Scientist: A tryptophan sits among several valines at this site on the Mastrevirus capsid protein, the target of our nanobody.

The target sequence is MSTRGKRIVTYKRDPERQKRQRKKKALGVSTWDDVARLAATPAISLRDRPSLQVAQFTWTQNKVPVVFNPGGTVYLMTMYPFGGSEAQRHANTTMTYKMSIGQEVQLDKAFYASCGMYYMQWWLVYDKASTGTLPATSTIFDTFYQNFPNTWTVARDVCHRFIVKRKWKTILTSNGVDISKPGQICAPAKQRVGVNKFFKKLGVKTEWKNSSTGDIGDIKSGALYLIGAPSHGVVCNVYGRFRVYFKSVGNQ

The starting nanobody is QVQLVESGGALVQPGGSLRLSCAASGFTVYDYEMRWYRQAPGKEREWVAFILQADGYTSYEDSVKGRFTISRDDARNTVYLQMNSLKPEDTAVYYCAKISFPPGDGIPISWGQGTQVTVSS

Predicted structure:
Amino acid sequence: MSTRGKRIVTYKRDPERQKRQRKKKALGVSTWDDVARLAATPAISLRDRPSLQVAQFTWTQNKVPVVFNPGGTVYLMTMYPFGGSEAQRHANTTMTYKMSIGQEVQLDKAFYASCGMYYMQWWLVYDKASTGTLPATSTIFDTFYQNFPNTWTVARDVCHRFIVKRKWKTILTSNGVDISKPGQICAPAKQRVGVNKFFKKLGVKTEWKNSSTGDIGDIKSGALYLIGAPSHGVVCNVYGRFRVYFKSVGNQ
Amino acid sequence: QVQLVESGGALVQPGGSLRLSCAASGFTVYDYEMRWYRQAPGKEREWVAFILQADGYTSYEDSVKGRFTISRDDARNTVYLQMNSLKPEDTAVYYCAKISFPPGDGIPISWGQGTQVTVSS
């Protein structure tokens, strides 16, 4: 929007840069231009820049919910077992750059008969100094107002350890109709909300132990968490698909 | 290596109670979602209850709500299932499971060997 209004000044200063930028835009987002630009950058050795790897996983609705409780729930995203596949790390250092989230956020059926407006507060949090175990949300955030997670900030005594990379909300509503019961004709409500997000430039460095599981206990330092906290004491269930984009770094 | 050892299964009369234990080794139960499943003869294995990593939030399948309680003892690295008001339909082999987060397709489940619970008059 505003970049088009400024293009004349920028283009005049560097016409060769502008030609490369136009080729990039003609191909769209996360395209070969991004890869070609990295490959054309001499500051990074090509042997130190492996192909971007993808770990994909799916949260299912097979009668076992993936739950976010009112106190906030922490889920590890950086899970790269050691191995040779695309979803496995090839070294004991990884960099996580991108993440796609395609999810369905559902108010738990216990709250369908309530009439209200709620939200799920979301964070992606980089734990720079993970200890091999998951932190509680009260370790990460000042959770004084438990019903209002939008007010939670990283606690001052740990602000150098926990870095909020991304933050967003999902709005949910209920109109008092229990849509979990057969034969219900529902007025419009957002008891179930689809969410699609794509995050770039996350910059999460993970140092791994010389073990192969890829879970929190396998991490020396550096973890990425997806954290969600529903407002007003409700519970939310989440079903979705995720891709986490990373590189194995170094000669391991 | 991950090991899960269930114990406490027995023959009980309807209305009775049992406590199942799942002793874990090779990992810390605090860091994982832990679940109980059960498999009745001729049926598929079905989810019974879970306890979430860290804060220990619990959830139950509808048919056992109010009768079963999942818990864990982090010091003993053990998960429990307290089963009250047992019914003949609760007869099954009960399995403890470690869920590598996040749960879903393609995510490995580590299973125990199971413990038999029989409820009969």
């Amino acid at each position: 929007m505003s970049t088009r209004g400024k293009r004349i000044v920028t283009y005049k200063r560097d016409p060769e840069r502008q030609k490369r930028q136009r080729k990039k835009k003609a191909l769209g987002v996360s395209t070969w231009d991004d890869v070609a630009r990295l490959a054309a950058t001499p500051a990074i050795s090509l042997r130190d820049r492996p192909s971007l790897q993808v770990a994909q996983f799916t949260w299912t609705q097979n009668k076992v919910p993936v739950v976010f409780n009112p106190g906030g729930t922490v889920y590890l995203m950086t899970m790269y077992p050691f191995g040779g596949s695309e979803a496995q790390r090839h070294a004991n250092t990884t960099m996580t750059y991108k993440m796609s989230i395609g999810q369905e956020v559902q108010l738990d059926k216990a709250f369908y008969a309530s009439c209200g407006m709620y939200y799920m507060q979301w964070w992606l949090v980089y734990d720079k100094a993970s200890t091999g175990t998951l932190p509680a949300t009260s370790t990460i955030f000042d959770t004084f107002y438990q019903n209002f997670p939008n007010t939670w900030t990283v606690a001052r005594d740990v602000c150098h350890r926990f870095i909020v990379k991304r933050k967003w909300k999902t709005i949910l509503t209920s109109n008092g109709v229990d849509i979990s019961k057969p034969g219900q004709i529902c007025a419009p409500a957002k008891q179930r909300v689809g969410v699609n997000k794509f995050f770039k430039k996350l910059g999460v460095k993970t140092e791994w132990k010389n073990s192969s599981t890829g879970d929190i206990g396998d991490i020396k330092s550096g973890a990425l968490y997806l954290i969600g906290a529903p407002s007003h004491g409700v519970v939310c269930n989440v079903y979705g698909r995720f891709r986490v984009y990373f590189k194995s770094v170094g000669n391991q | 290596q991950v090991q899960l050892v269930e114990s406490g299964g027995a023959l009980v009369q309807p209305g009775g109670s049992l406590r199942l234990s799942c002793a874990a080794s090779g990992f810390t139960v605090y860091d994982y979602e832990m679940r109980w499943y059960r498999q009745a003869p001729g049926k598929e294995r079905e989810w019974v209850a879970f306890i979430l990593q860290a804060d220990g939030y619990t959830s139950y399948e509808d048919s056992v709500k109010g009768r079963f309680t999942i818990s864990r003892d982090d010091a003993r690295n053990t998960v429990y299932l307290q089963m009250n008001s047992l019914k003949p339909e609760d007869t099954a082999v009960y399995y403890c499971a470690k869920i590598s987060f996040p749960p879903g397709d393609g995510i490995p489940i580590s299973w125990g060997q199971g413990t038999q619970v029989t409820v009969s008059s």

Numbering runs sequentially along each chain, with no antibody scheme. How are the variants judged?

Colleague: The structures and binding changes all come from computer prediction, not laboratory measurement. Each round compares a mutation in the binder with the parent, the best design so far.

Scientist: Can I order R35G without worrying about losing binding?

Colleague: No, predicted binding drops sharply. The binder's Arg35, in CDR1, rests against target Val64, and with glycine the complex has no reliable arrangement. Removing the long side chain probably costs that contact and may loosen the nanobody locally.

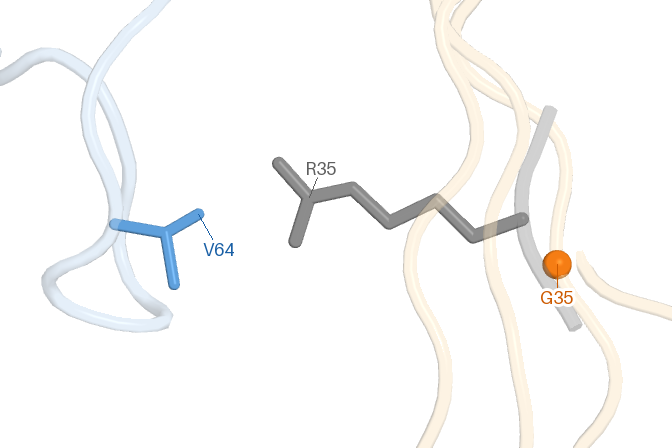
R35G beside target Val64, with the old side chain in gray, the new residue in orange and the target in blue. These views use one predicted model apiece and draw its polar contacts as dashes; only those that persist from model to model count as bonds in the text.

Scientist: Is binding diminished in the Q53F variant?

Colleague: Yes, it is predicted to be greatly diminished. Gln53 in CDR2 hydrogen-bonds to the backbone of target Val74 and lies against Tyr75 and Leu134. The variant cannot be placed with confidence. Phenylalanine might suit those hydrophobic neighbours, but it cannot make the hydrogen bond, which may matter more.

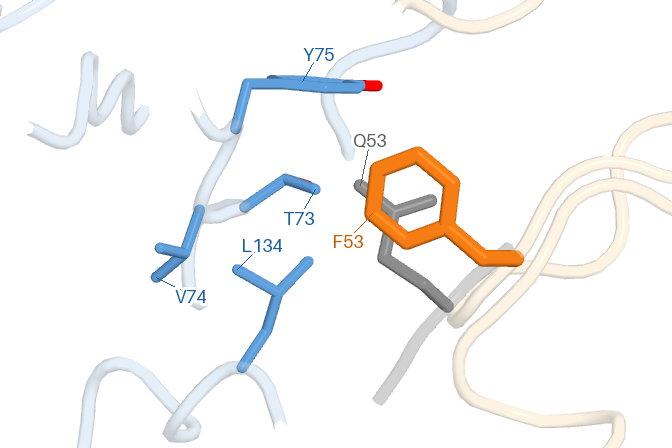
Q53F with target Thr73, Val74, Tyr75 and Leu134.

Scientist: After Y57T, how well does the nanobody bind?

Colleague: Much less well, the prediction says. The ring of Tyr57 in CDR2 covers target Val67, Asn69 and Val235, and no dependable complex emerges without it. Threonine keeps a hydroxyl but is probably too short to span that patch.

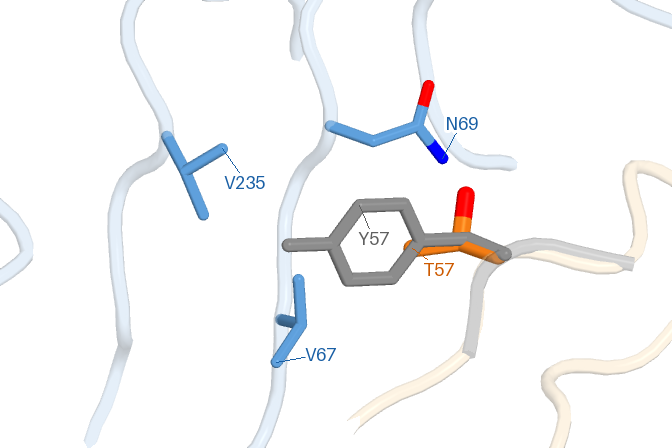
Y57T laid onto the parent's pose, with target Val67, Asn69 and Val235.

Scientist: Could D55L weaken the interaction?

Colleague: Yes, it is expected to weaken it severely. Asp55 in CDR2 hydrogen-bonds to target Asn69, whereas the variant's placement is uncertain. Leucine has a similar branched shape but no polar tip, so the missing bond is a plausible cause.

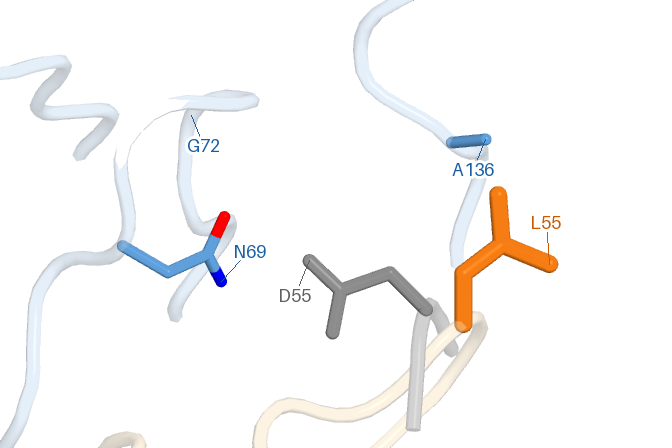
D55L laid onto the parent's pose, with target Asn69, Gly72 and Ala136.

Scientist: I'm deciding whether to order D105Q. Does it bind better or worse than the parent?

Colleague: Better; predicted binding improves, and this becomes the parent. Asp105 in CDR3 has no stable target contact, and glutamine only grazes target Ser30 and Thr31. The nanobody shifts, and its Phe50 leaves target Pro65. Removing a charge may help the loop settle, but the contacts don't explain the gain.

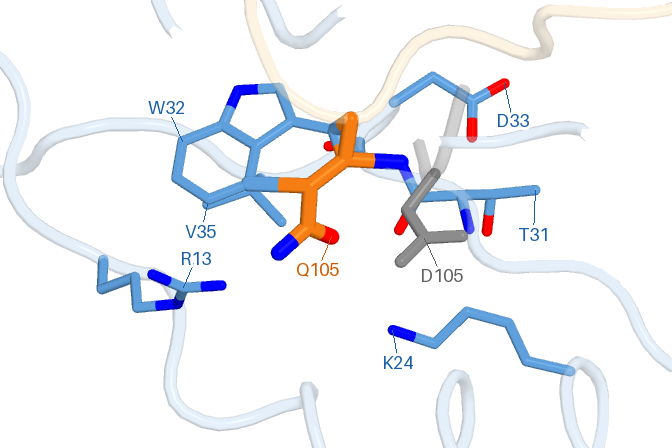
D105Q with the old binder laid onto the new pose, near target Arg13, Lys24, Thr31, Trp32, Asp33 and Val35.

Scientist: Can I add G104I without losing binding?

Colleague: No, expect a large drop. In the parent, Gly104 in CDR3 makes a backbone-to-backbone hydrogen bond with target Gln56, on a strand. Isoleucine contacts target Met79 instead, the nanobody moves, and its Pro103 loses target Ala55 and Met79. Having no side chain probably lets glycine approach the strand closely.

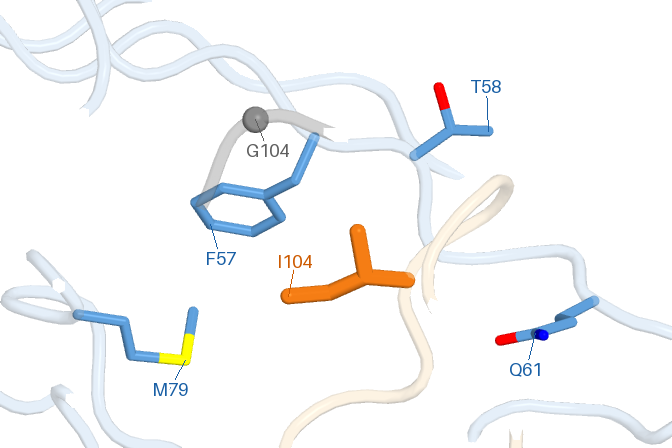
G104I with the old binder laid onto the new pose, near target Phe57, Thr58, Gln61 and Met79.

Scientist: Is binding diminished in the F101Y variant?

Colleague: No, it is predicted to be enhanced, so F101Y joins D105Q in the parent. Phe101 in CDR3 touches target Trp59 and Val66, while tyrosine, in a shifted pose, touches Val66 and Tyr75. The binder's Pro103 gains target Phe57, and its Gly104 backbone gains hydrogen bonding to target Thr58. The added hydroxyl has no evident bonding partner on the target, so the benefit may come from reseating the loop.

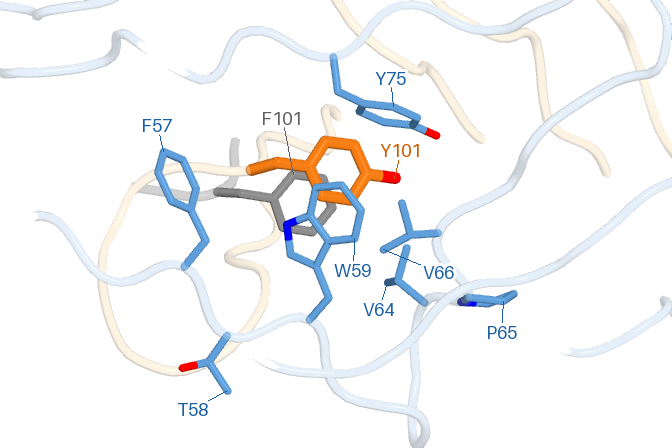
F101Y with target Phe57, Thr58, Trp59, Val64, Pro65, Val66 and Tyr75.

Scientist: After G106P, how well does it bind?

Colleague: Far less well, by prediction. The backbone of Gly106 in CDR3 hydrogen-bonds to that of target Thr58. Proline, which has a constrained backbone and no amide hydrogen, makes no lasting contact. The binder's Gly104 also loses Thr58, and its Tyr101 loses target Tyr75. New contacts from binder Phe50 to target Val64 and binder Ile107 to target Thr60 do not compensate.

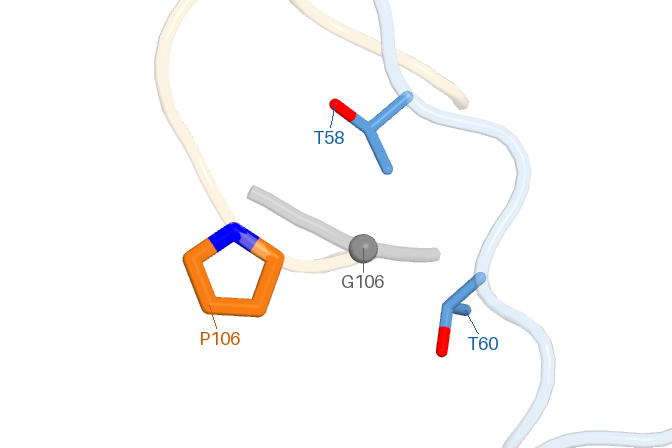
G106P with target Thr58 and Thr60.

Scientist: Could Q53P weaken the interaction?

Colleague: Yes, the modelled interaction is much weaker. Proline keeps glutamine's contact with target Leu134 but loses the bond to Val74. The nanobody shifts, gaining contacts around target Val64 and Pro65, while its Asp31 loses hydrogen bonds to target Thr133 and Leu134 and contact with Ile216. Together with the phenylalanine round, this suggests that the glutamine amide helps anchor the pose.

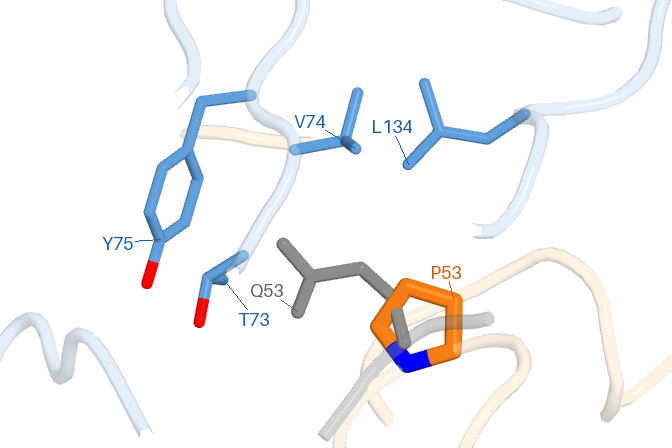
Q53P with target Thr73, Val74, Tyr75 and Leu134.

Scientist: Does G106A bind better or worse than the parent?

Colleague: Much worse; computed binding falls steeply. Alanine loses glycine's backbone bond to target Thr58 and finds no stable replacement. Binder Gly104 stops pairing with the Thr58 backbone, and binder Tyr101 leaves target Tyr75. Gains elsewhere, including a salt bridge from framework Asp62 to target Lys109, don't rescue it. Even a methyl group seems too much here.

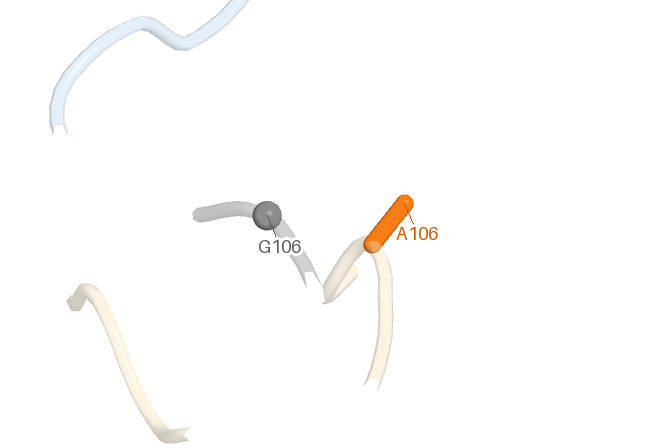
G106A with the old binder laid onto the new pose and no target residue close enough to draw.

Scientist: Can I order G104Y without worrying about binding?

Colleague: No, binding is predicted to fall a long way. Glycine's backbone bonds to target Gln56 and Thr58 give way to a tyrosine contact with Met79. The pose changes, and binder Pro103 leaves target Ala55. As with isoleucine, touching Met79 appears a poor exchange for pairing with the strand.

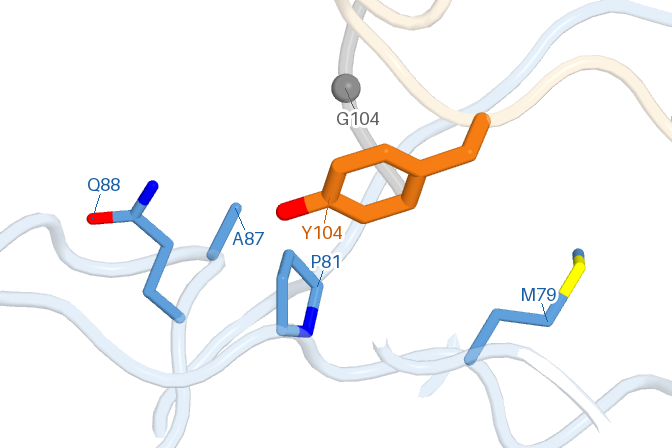
G104Y with the old binder laid onto the new pose, near target Met79, Pro81, Ala87 and Gln88.

Scientist: Is binding diminished with G106S?

Colleague: Yes, heavily, according to the prediction. Serine only brushes target Gln61. Binder positions 104 and 106 both lose their bonds to target Thr58, and binder Tyr101 again leaves target Tyr75. Proline, alanine and serine all disrupt the same pairing, so the loop may need a backbone shape that only glycine adopts easily.

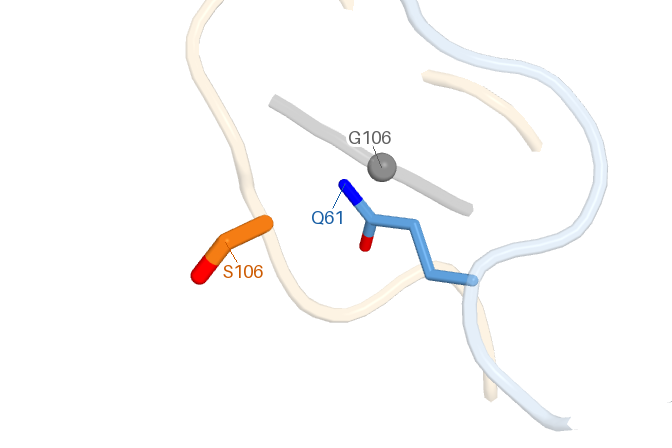
G106S with the old binder laid onto the new pose, near target Gln61.

Scientist: How well does the nanobody bind after A54Y?

Colleague: It is expected to bind far less well. Ala54 in CDR2 lightly touches target Leu134, Pro135 and Ala136, and tyrosine leaves no trustworthy placement. A light contact need not mean spare room, and the ring probably crowds that target loop.

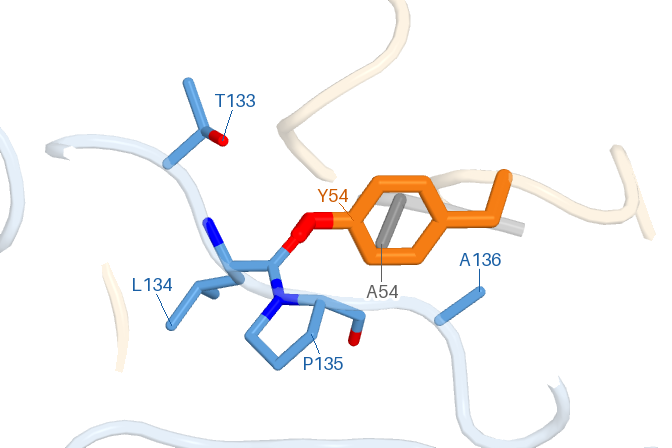
A54Y with target Thr133, Leu134, Pro135 and Ala136.

Scientist: Could D31E weaken the interaction?

Colleague: Yes, a large weakening is predicted. Asp31 in CDR1 hydrogen-bonds to target Thr133 and the Leu134 backbone, and sits against Thr133 and Ile216. With glutamate, the bound arrangement is uncertain. The charge is unchanged, so the extra length probably misplaces the polar tip.

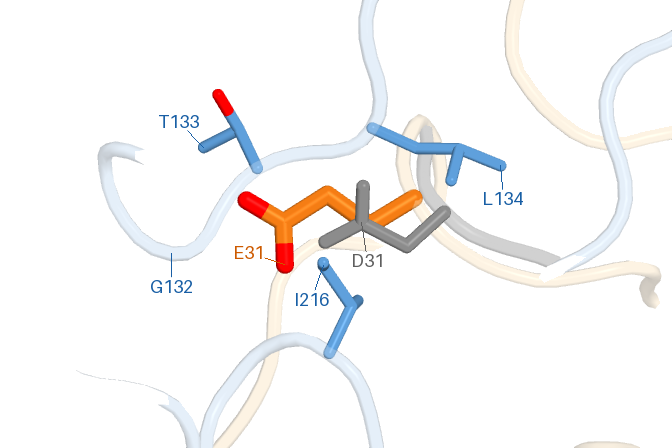
D31E with target Gly132, Thr133, Leu134 and Ile216.

Scientist: I'm considering D31N. Does it bind better or worse than the parent?

Colleague: Better; modelled binding improves, and the mutation is kept. Asparagine retains the bond to the target's Leu134 backbone and the Ile216 contact, and trades the Thr133 bond for one to the Gly132 backbone. Binder Tyr30 now leans on target Thr133. Asparagine has aspartate's reach but can also donate hydrogen bonds, which probably suits this loop's backbone carbonyls.

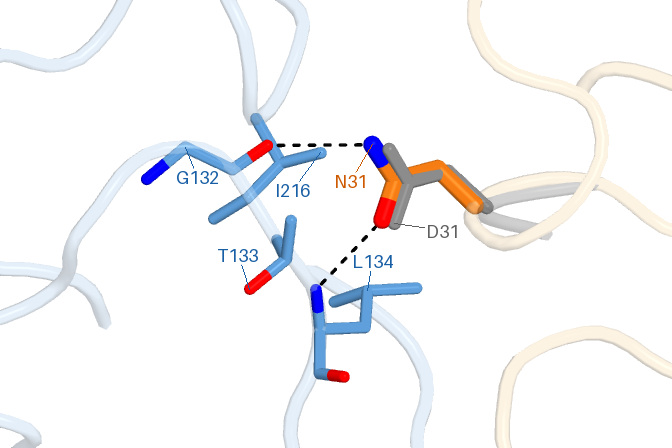
D31N with target Gly132, Thr133, Leu134 and Ile216.

Scientist: Which design ranks highest overall?

Colleague: The one carrying D31N, F101Y and D105Q. It is predicted to bind far better than the start, with a confidently modelled interface.

Its sequence is QVQLVESGGALVQPGGSLRLSCAASGFTVYNYEMRWYRQAPGKEREWVAFILQADGYTSYEDSVKGRFTISRDDARNTVYLQMNSLKPEDTAVYYCAKISYPPGQGIPISWGQGTQVTVSS

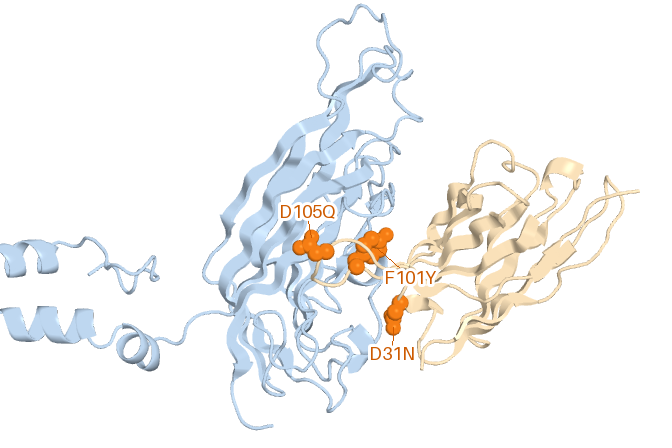
The whole final complex, with the target in pale blue, the binder in pale orange and the side chains changed by D31N, F101Y and D105Q as orange spheres.

Scientist: So what does this target want from a binder?

Colleague: The predictions favor a CDR3 whose backbone pairs with the target strand at Gln56 and Thr58, using glycines at binder positions 104 and 106. Around them, binder Tyr101 meets target Val66 and Tyr75, binder Pro103 covers target Ala55, Phe57 and Met79, and binder Ile107 meets target Trp59 and Val64. At binder position 105, glutamine is preferred to aspartate, for unclear reasons.

In the other loops, they favor polar groups of suitable reach: binder Asn31 for the target backbone at Gly132 and Leu134, binder Gln53 for target Val74, and binder Asp55 for target Asn69. They also favor keeping the binder's aromatic Tyr57, small Ala54 and Arg35, although that arginine is not among the final contacts.

They argue against replacing either of those glycines, lengthening position 31, enlarging 54, trimming 35 or 57, or exchanging the hydrogen-bonding groups at 53 and 55 for hydrophobic side chains.